Q: The target is phosphoribosyl-ATP pyrophosphatase, with this sequence: MLNDLYEEIKKRKEQPKEGSYTNYLFEKGLDKILKKVGEETTEVIIASKNNNQELVNEVADLTYHLLVLLAEKNVSLSSVQAELERREGKLSTTRDRKEIDEL

The starting nanobody, numbered sequentially rather than by an antibody scheme, is: EVQLVESGGRLVRTGGSLRLSCAASGFTKGIIYMGWFRQAPGKEREVVAAIDDYGDSTWHADSVKGRFTISRDNAKNTVYLQMNSLKPEDTAVYYCAALVVNRSYYELYYYWGQGTQVTVSS

Folding the sequences together gives this model.
Amino acid sequence: MLNDLYEEIKKRKEQPKEGSYTNYLFEKGLDKILKKVGEETTEVIIASKNNNQELVNEVADLTYHLLVLLAEKNVSLSSVQAELERREGKLSTTRDRKEIDEL
Amino acid sequence: EVQLVESGGRLVRTGGSLRLSCAASGFTKGIIYMGWFRQAPGKEREVVAAIDDYGDSTWHADSVKGRFTISRDNAKNTVYLQMNSLKPEDTAVYYCAALVVNRSYYELYYYWGQGTQVTVSS
Repeated sequence: MLNDLYEEIKKRKEQPKEGSYTNYLFEKGLDKILKKVGEETTEVIIASKNNNQELVNEVADLTYHLLVLLAEKNVSLSSVQAELERREGKLSTTRDRKEIDEL
Repeated sequence: EVQLVESGGRLVRTGGSLRLSCAASGFTKGIIYMGWFRQAPGKEREVVAAIDDYGDSTWHADSVKGRFTISRDNAKNTVYLQMNSLKPEDTAVYYCAALVVNRSYYELYYYWGQGTQVTVSS
């Protein structure tokens, strides 16, 4: 799902299409994309206090704009996935020893 | 869904001034541009002025530069067209338009107001 969306976003960058919002974002550049990421982050925060459907919509909006940001910066989605997998492996192999009795 | 309501069109004399307003309602978070188009009798609709969603960037057609100014009130989701030094050739129906992103396909669509008549007499 996300990989397919990311590949479509990259395709729009390489093969511009009139009337494409994705192409509008790339045309405006990094600063506009960053503004949109900030706006959608704020909307996620607000939606969390409103209702779950609104939250789903805003998280989807934020996710889309994050993928546009990655494409603008030529950062692969797989790089982000690899970092998350690296962190998961750490959790699976480490157990903190913090059950020391207090008094 | 976006709804646009224009107001302010009327009869004025050559050299006069008018201010048009357009209030947007409904799902306004998807708006990336708002603007004004006009259509004179027997002519095609033409873009007059546009302003982006934050008010950072404006554009005016050459035929109105220096005379018309687009602006917006972000708190009210309202755009204005201040029209000064009006000429008979500015006579037209003025339409508010919004360029809106459709989330389902990441495509841009226009929404239109019903229009407001501006008539400039000699």

A: All structures and binding effects here are predictions from computed interfaces, not measurements.

Q: Is binding diminished or enhanced by the nanobody replacement D52S?

A: It is predicted to be diminished, so the starting design stays. In CDR2, D52 only grazes target K32, and the serine variant cannot be placed reliably. So faint a contact explains little, though losing a negative charge near that lysine may matter.

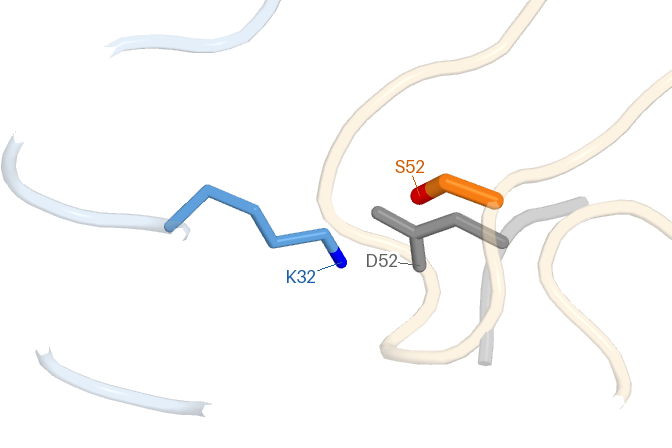
Binder replacement D52S beside target K32, with the old side chain gray, the new one orange and the target's residues blue. Each close-up shows one of several predicted models, with close polar atoms joined by dashes; a bond that most other predictions lack is treated as absent in the text.

Q: What's the binding verdict on Y54G with V101I?

A: Unfavorable: much weaker predicted binding. Y54 in CDR2 rests against target K35 and hydrogen-bonds to target E39, while V101 in CDR3 meets target Y21. The new contacts are uncertain. Glycine removes a whole ring and isoleucine adds bulk, so either could be responsible.

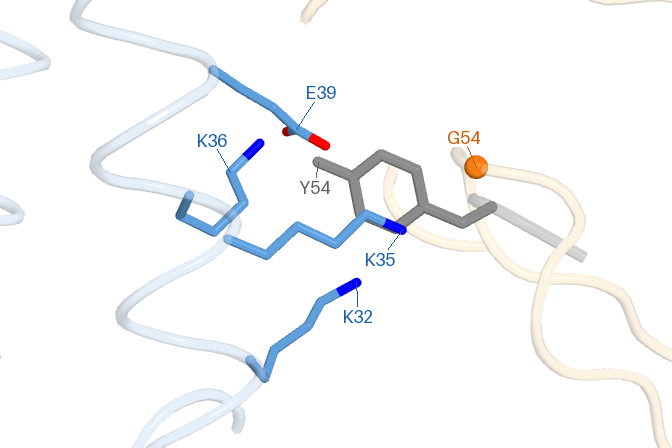
Y54G with target K32, K35, K36 and E39.

Q: What verdict would you give D53I with D56K?

A: Unfavorable; modelled binding drops sharply. Both CDR2 aspartates form salt bridges, D53 with target K32 and K36, and D56 with target K35. The variant has no dependable pose, but removing both acids and adding a positive charge probably suits this cluster of lysines poorly.

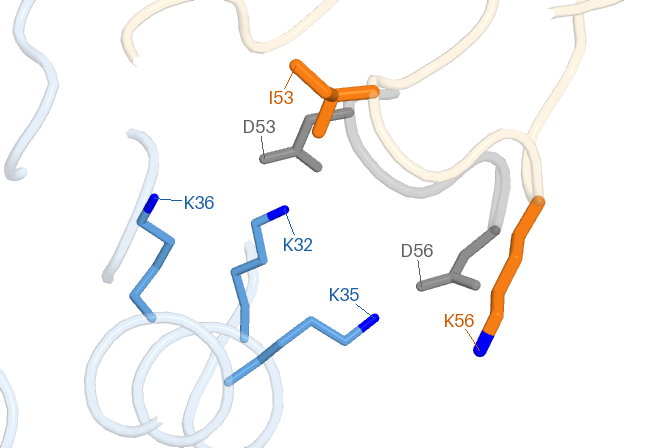
D53I and D56K with target K32, K35 and K36.

Q: How does the R103K variant bind compared with the best design so far?

A: It is predicted to bind more weakly. R103 in CDR3 forms salt bridges with target E58 and D61, and the lysine's position is unresolved. Since the charge is preserved, arginine's longer reach or broader hydrogen-bonding group may be what these acids favor.

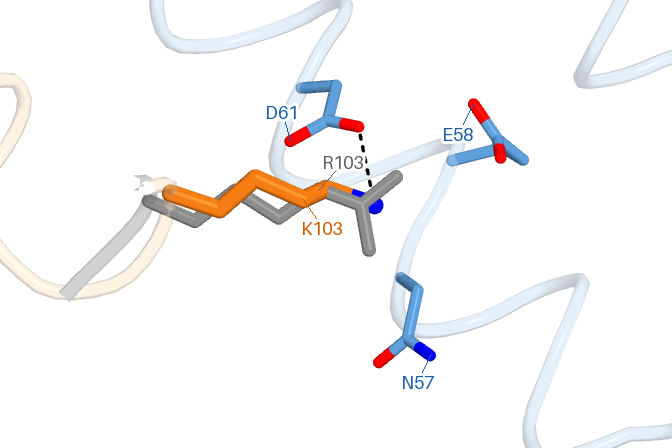
R103K with target N57, E58 and D61.

Q: What is the expected binding outcome of D53Y with V101A?

A: Probably greatly diminished binding. Tyrosine cannot reproduce the aspartate's salt bridges to target K32 and K36, and alanine offers target Y21 less surface than valine does. Both losses are plausible causes, though there is no trustworthy structure to show them.

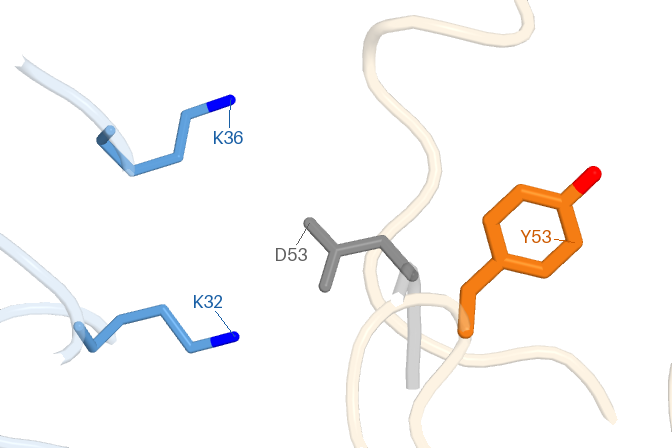
D53Y with target K32 and K36.

Q: Is binding enhanced or diminished in the variant with R103H and L108F?

A: Heavily diminished, by prediction. Histidine is shorter than arginine and mostly neutral, so it likely gives up the salt bridges to target E58 and D61. L108 in CDR3 lies against target G19, S20 and Y21, with a backbone hydrogen bond to G19. A rigid ring may fit badly there, but the variant's arrangement is unclear.

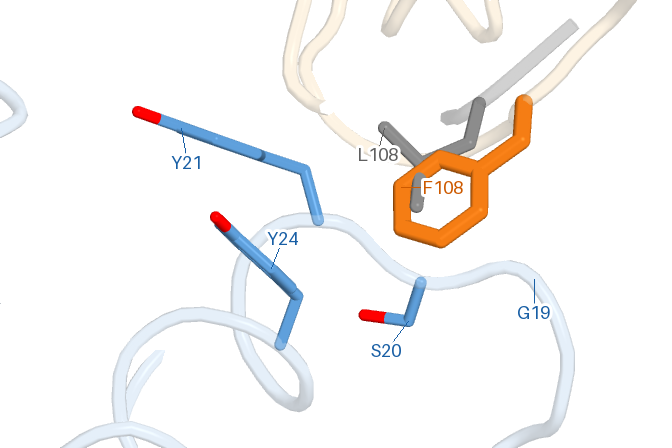
L108F with target G19, S20, Y21 and Y24.

Q: What's the binding verdict on K29Y with L108V?

A: Unfavorable: far weaker computed binding, with no reliable placement. K29 in CDR1 pairs with target E40, E58 and D61, an attraction that neutral tyrosine cannot supply. The shorter valine may also fall short of the target surface from G19 to Y21 that leucine covers.

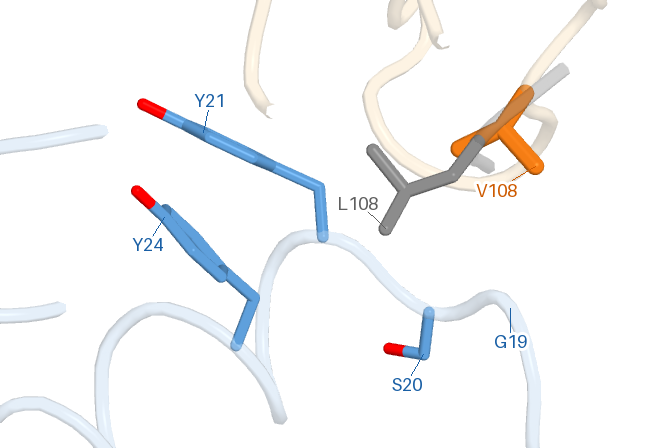
L108V with target G19, S20, Y21 and Y24.

Q: What verdict would you give V101P?

A: Unfavorable; predicted binding goes down. The binder's valine leans on target Y21, and what proline would touch is uncertain. Proline restricts the backbone and removes an amide hydrogen, so it may disturb the shape of CDR3.

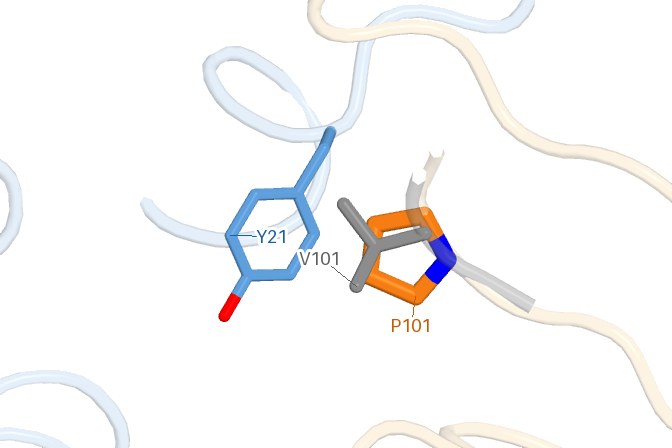
V101P with target Y21.

Q: Describe how the E107Y variant binds compared with the best design so far.

A: It is expected to bind more weakly, so the starting design still leads. E107 in CDR3 makes a salt bridge with target K17. No convincing pose emerges for the variant, but the ring apparently fails to compensate for the lost charge pair.

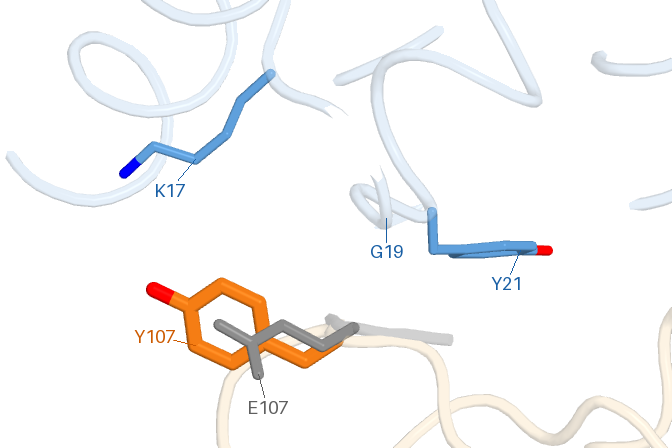
E107Y with target K17, G19 and Y21.

Q: What is the expected binding outcome of I32V with Y54F?

A: Probably improved binding, and both replacements are carried forward. In CDR1, V32 keeps isoleucine's contacts with target Y21 and Y24. Binder F54 gives up the hydrogen bond to target E39, but its packing spreads from target K35 to include K32, K36 and E39. Without the hydroxyl, the ring may settle better along the carbon portions of those side chains, although either replacement could supply the gain.

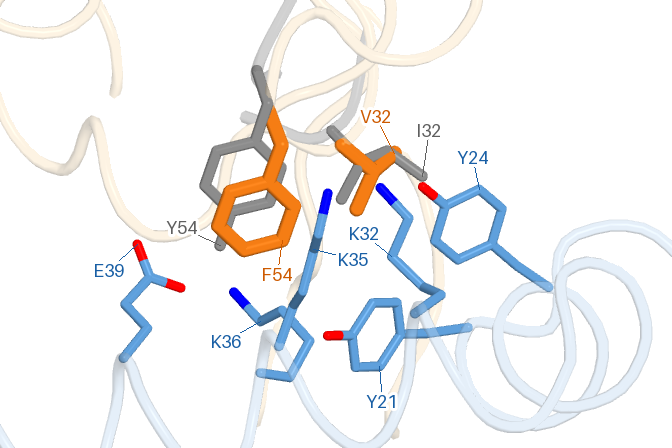
Y54F and I32V with target Y21, Y24, K32, K35, K36 and E39.

Q: Is binding diminished or enhanced when F54I and L108R are added to that design?

A: It is predicted to be greatly diminished, and the new contacts cannot be established. Branched isoleucine may cover target K32, K35, K36 and E39 less well than a flat ring. Arginine brings length and charge where leucine fits against target G19, S20 and Y21, which could also hurt.

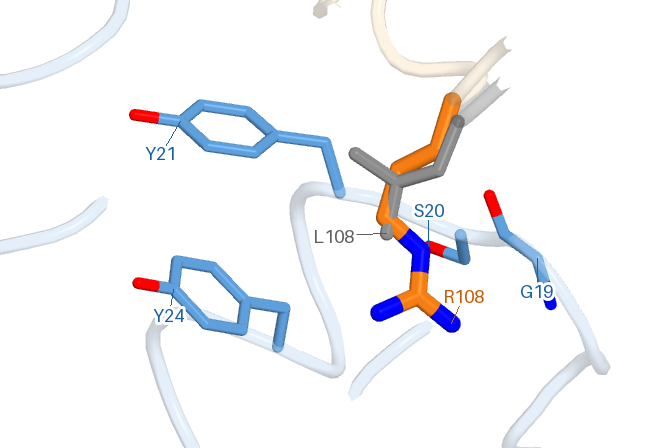
L108R with target G19, S20, Y21 and Y24.

Q: What's the binding verdict on D53V with D56W?

A: Unfavorable: much weaker modelled binding. In the best design so far, D53 pairs with target K32 and D56 with target K35. The variant's pose is doubtful, but neither hydrophobic replacement can form a salt bridge, again suggesting that these lysines favor acidic partners.

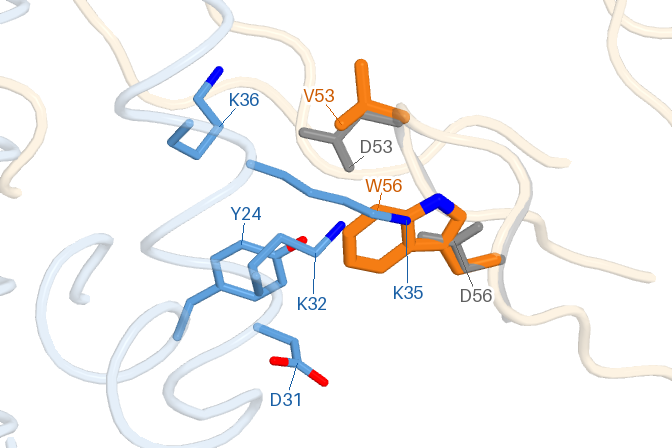
D56W and D53V laid onto the earlier design's pose, with target Y24, D31, K32, K35 and K36.

Q: What verdict would you give S57D?

A: Favorable; predicted binding goes up, and D57 is kept. The CDR2 serine hardly reaches target K28, whereas aspartate forms a salt bridge with it. As this is the only replacement, the gain belongs to it, probably because it extends the loop's acidic face to another target lysine.

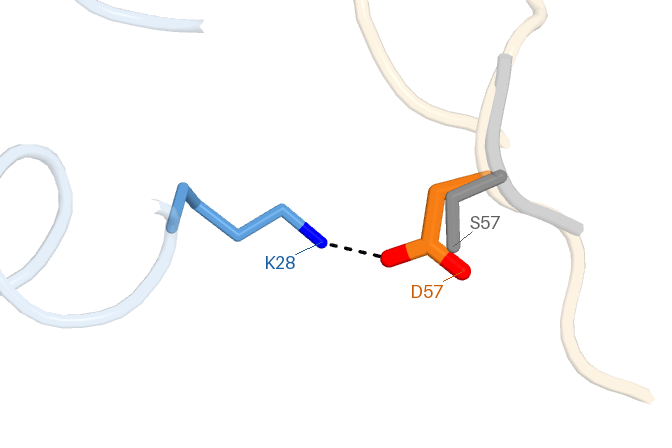
S57D with target K28.

Q: How does the variant with F54Q and Y106L compare with the best design so far?

A: It is predicted to bind more weakly. Binder Q54 hydrogen-bonds to target E39 and still rests on K32 and K35, but loses the ring's packing against K36 and E39. In CDR3, L106 keeps tyrosine's backbone hydrogen bond to target Y21 and its contact with target Y64, yet no longer packs against Y21. Binder K29 also loses its packing on target E58. Reduced surface contact is a plausible cause, with neither replacement singled out.

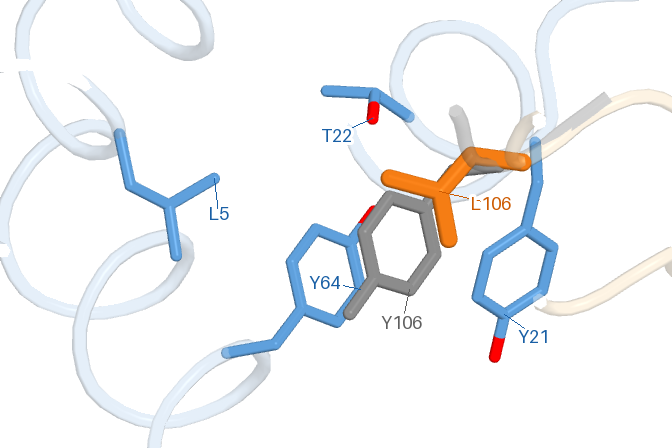
Y106L with target L5, Y21, T22 and Y64.

Q: What is the expected binding outcome of F54A with D56W?

A: Probably diminished binding. The phenylalanine's broad contact with target K32, K35, K36 and E39 disappears, as does the aspartate's salt bridge to K35. Both new side chains merely brush that lysine, so tryptophan's bulk seems to make up for neither loss.

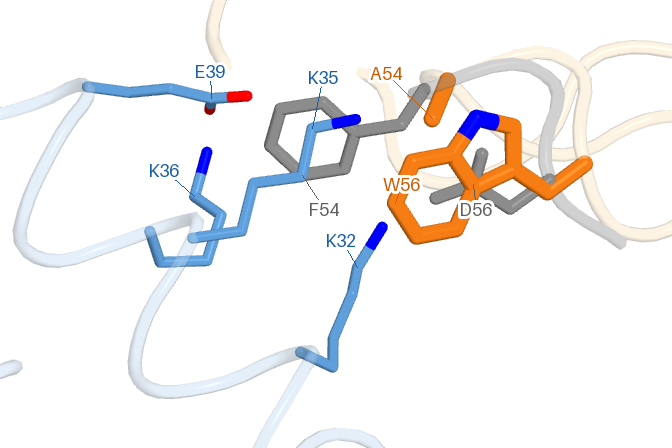
F54A and D56W with target K32, K35, K36 and E39.

Q: Is binding enhanced or diminished in the L108Y variant?

A: Sharply diminished, according to the prediction. Leucine sits against target G19, S20 and Y21 while its backbone bonds to G19, and the tyrosine variant finds no clear fit. This replacement alone is enough for a large loss, perhaps because the ring crowds the close approach of the two backbones.

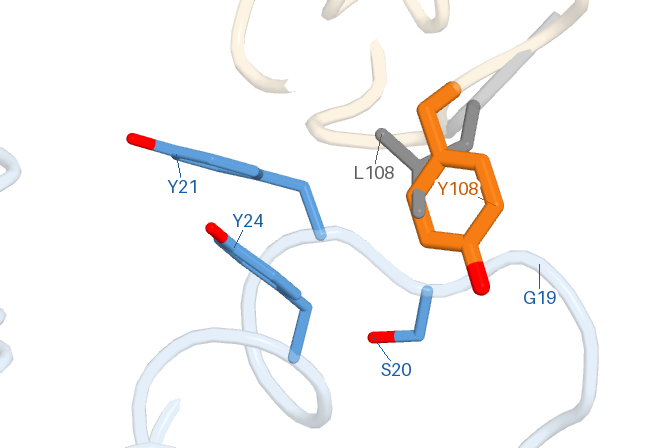
L108Y with target G19, S20, Y21 and Y24.

Q: What's the binding verdict on Y33E with Y106W?

A: Favorable: stronger predicted binding, and both are kept. In CDR1, E33 turns tyrosine's hydrogen bond with target K28 into a salt bridge, and adds a hydrogen bond to target Y24 while staying packed against it. Binder W106 retains the backbone bond to target Y21 and the packing on target Y21 and Y64, now with a larger ring.

Elsewhere, binder R103 gains packing on target D61 and binder L108 on target Y24, while binder K29 loses its packing on target E58. The new charge pair, the larger ring or both may account for the improvement.

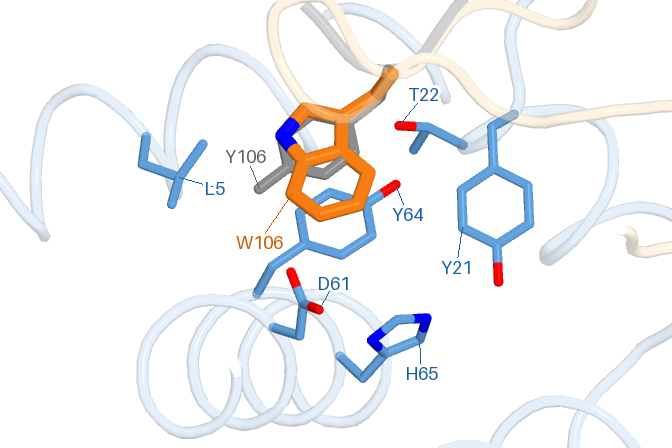
Y106W with target L5, Y21, T22, D61, Y64 and H65.

Q: Which design is best overall?

A: The one carrying I32V, Y33E, Y54F, S57D and Y106W. It is predicted to bind far better than the start, with moderate confidence in its modelled interface. Its sequence is: EVQLVESGGRLVRTGGSLRLSCAASGFTKGIVEMGWFRQAPGKEREVVAAIDDFGDDTWHADSVKGRFTISRDNAKNTVYLQMNSLKPEDTAVYYCAALVVNRSYWELYYYWGQGTQVTVSS

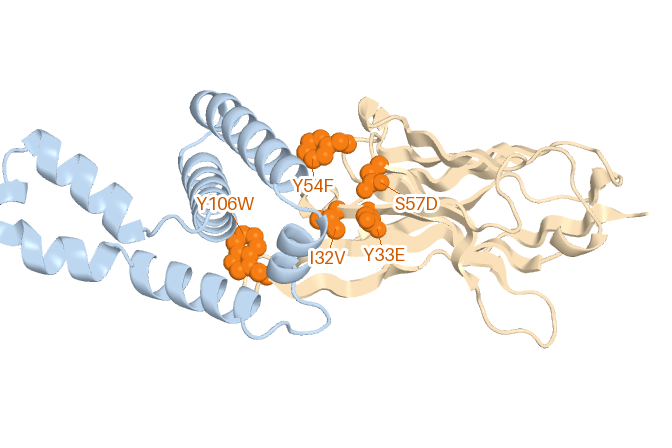
The whole final complex, with the target pale blue, the binder pale orange and the side chains that differ from the start as orange spheres.

Q: What does this target want from a binder?

A: The predictions favor acids facing the target's helical lysines. Binder E33 and D57 pair with target K28, binder D52 with target K32, binder D53 with target K32 and K36, and binder D56 with target K35. The match is imperfect, since D53 also lies near the like charge of target E39. Amid these acids, phenylalanine is favored at binder position 54, though every change there comes with a second replacement.

The target's acidic patch calls for the opposite charge. In the final design, binder K29 meets target E43 and E58, and binder R103, favored over lysine, meets target D61. Binder E107 supplies a further charge pair with target K17.

Around the target's tyrosines, the predictions favor closely fitted hydrophobic side chains. Binder V32, V101, W106 and L108 gather around target Y21, with V32 and L108 also reaching target Y24, and W106 reaching target Y64. Backbone hydrogen bonds tie binder 106 and 108 to target Y21 and G19, respectively.

Q: And what should a design avoid?

A: Single replacements argue against serine at binder position 52, proline at 101, lysine at 103, and tyrosine at 107 or especially 108. Paired replacements suggest, less directly, keeping the charges at 29, 53 and 56, the rings at 54 and 106, and the leucine at 108. Overall, the predictions favor preserving the existing salt bridges and snug packing while adding acids within reach of a target lysine.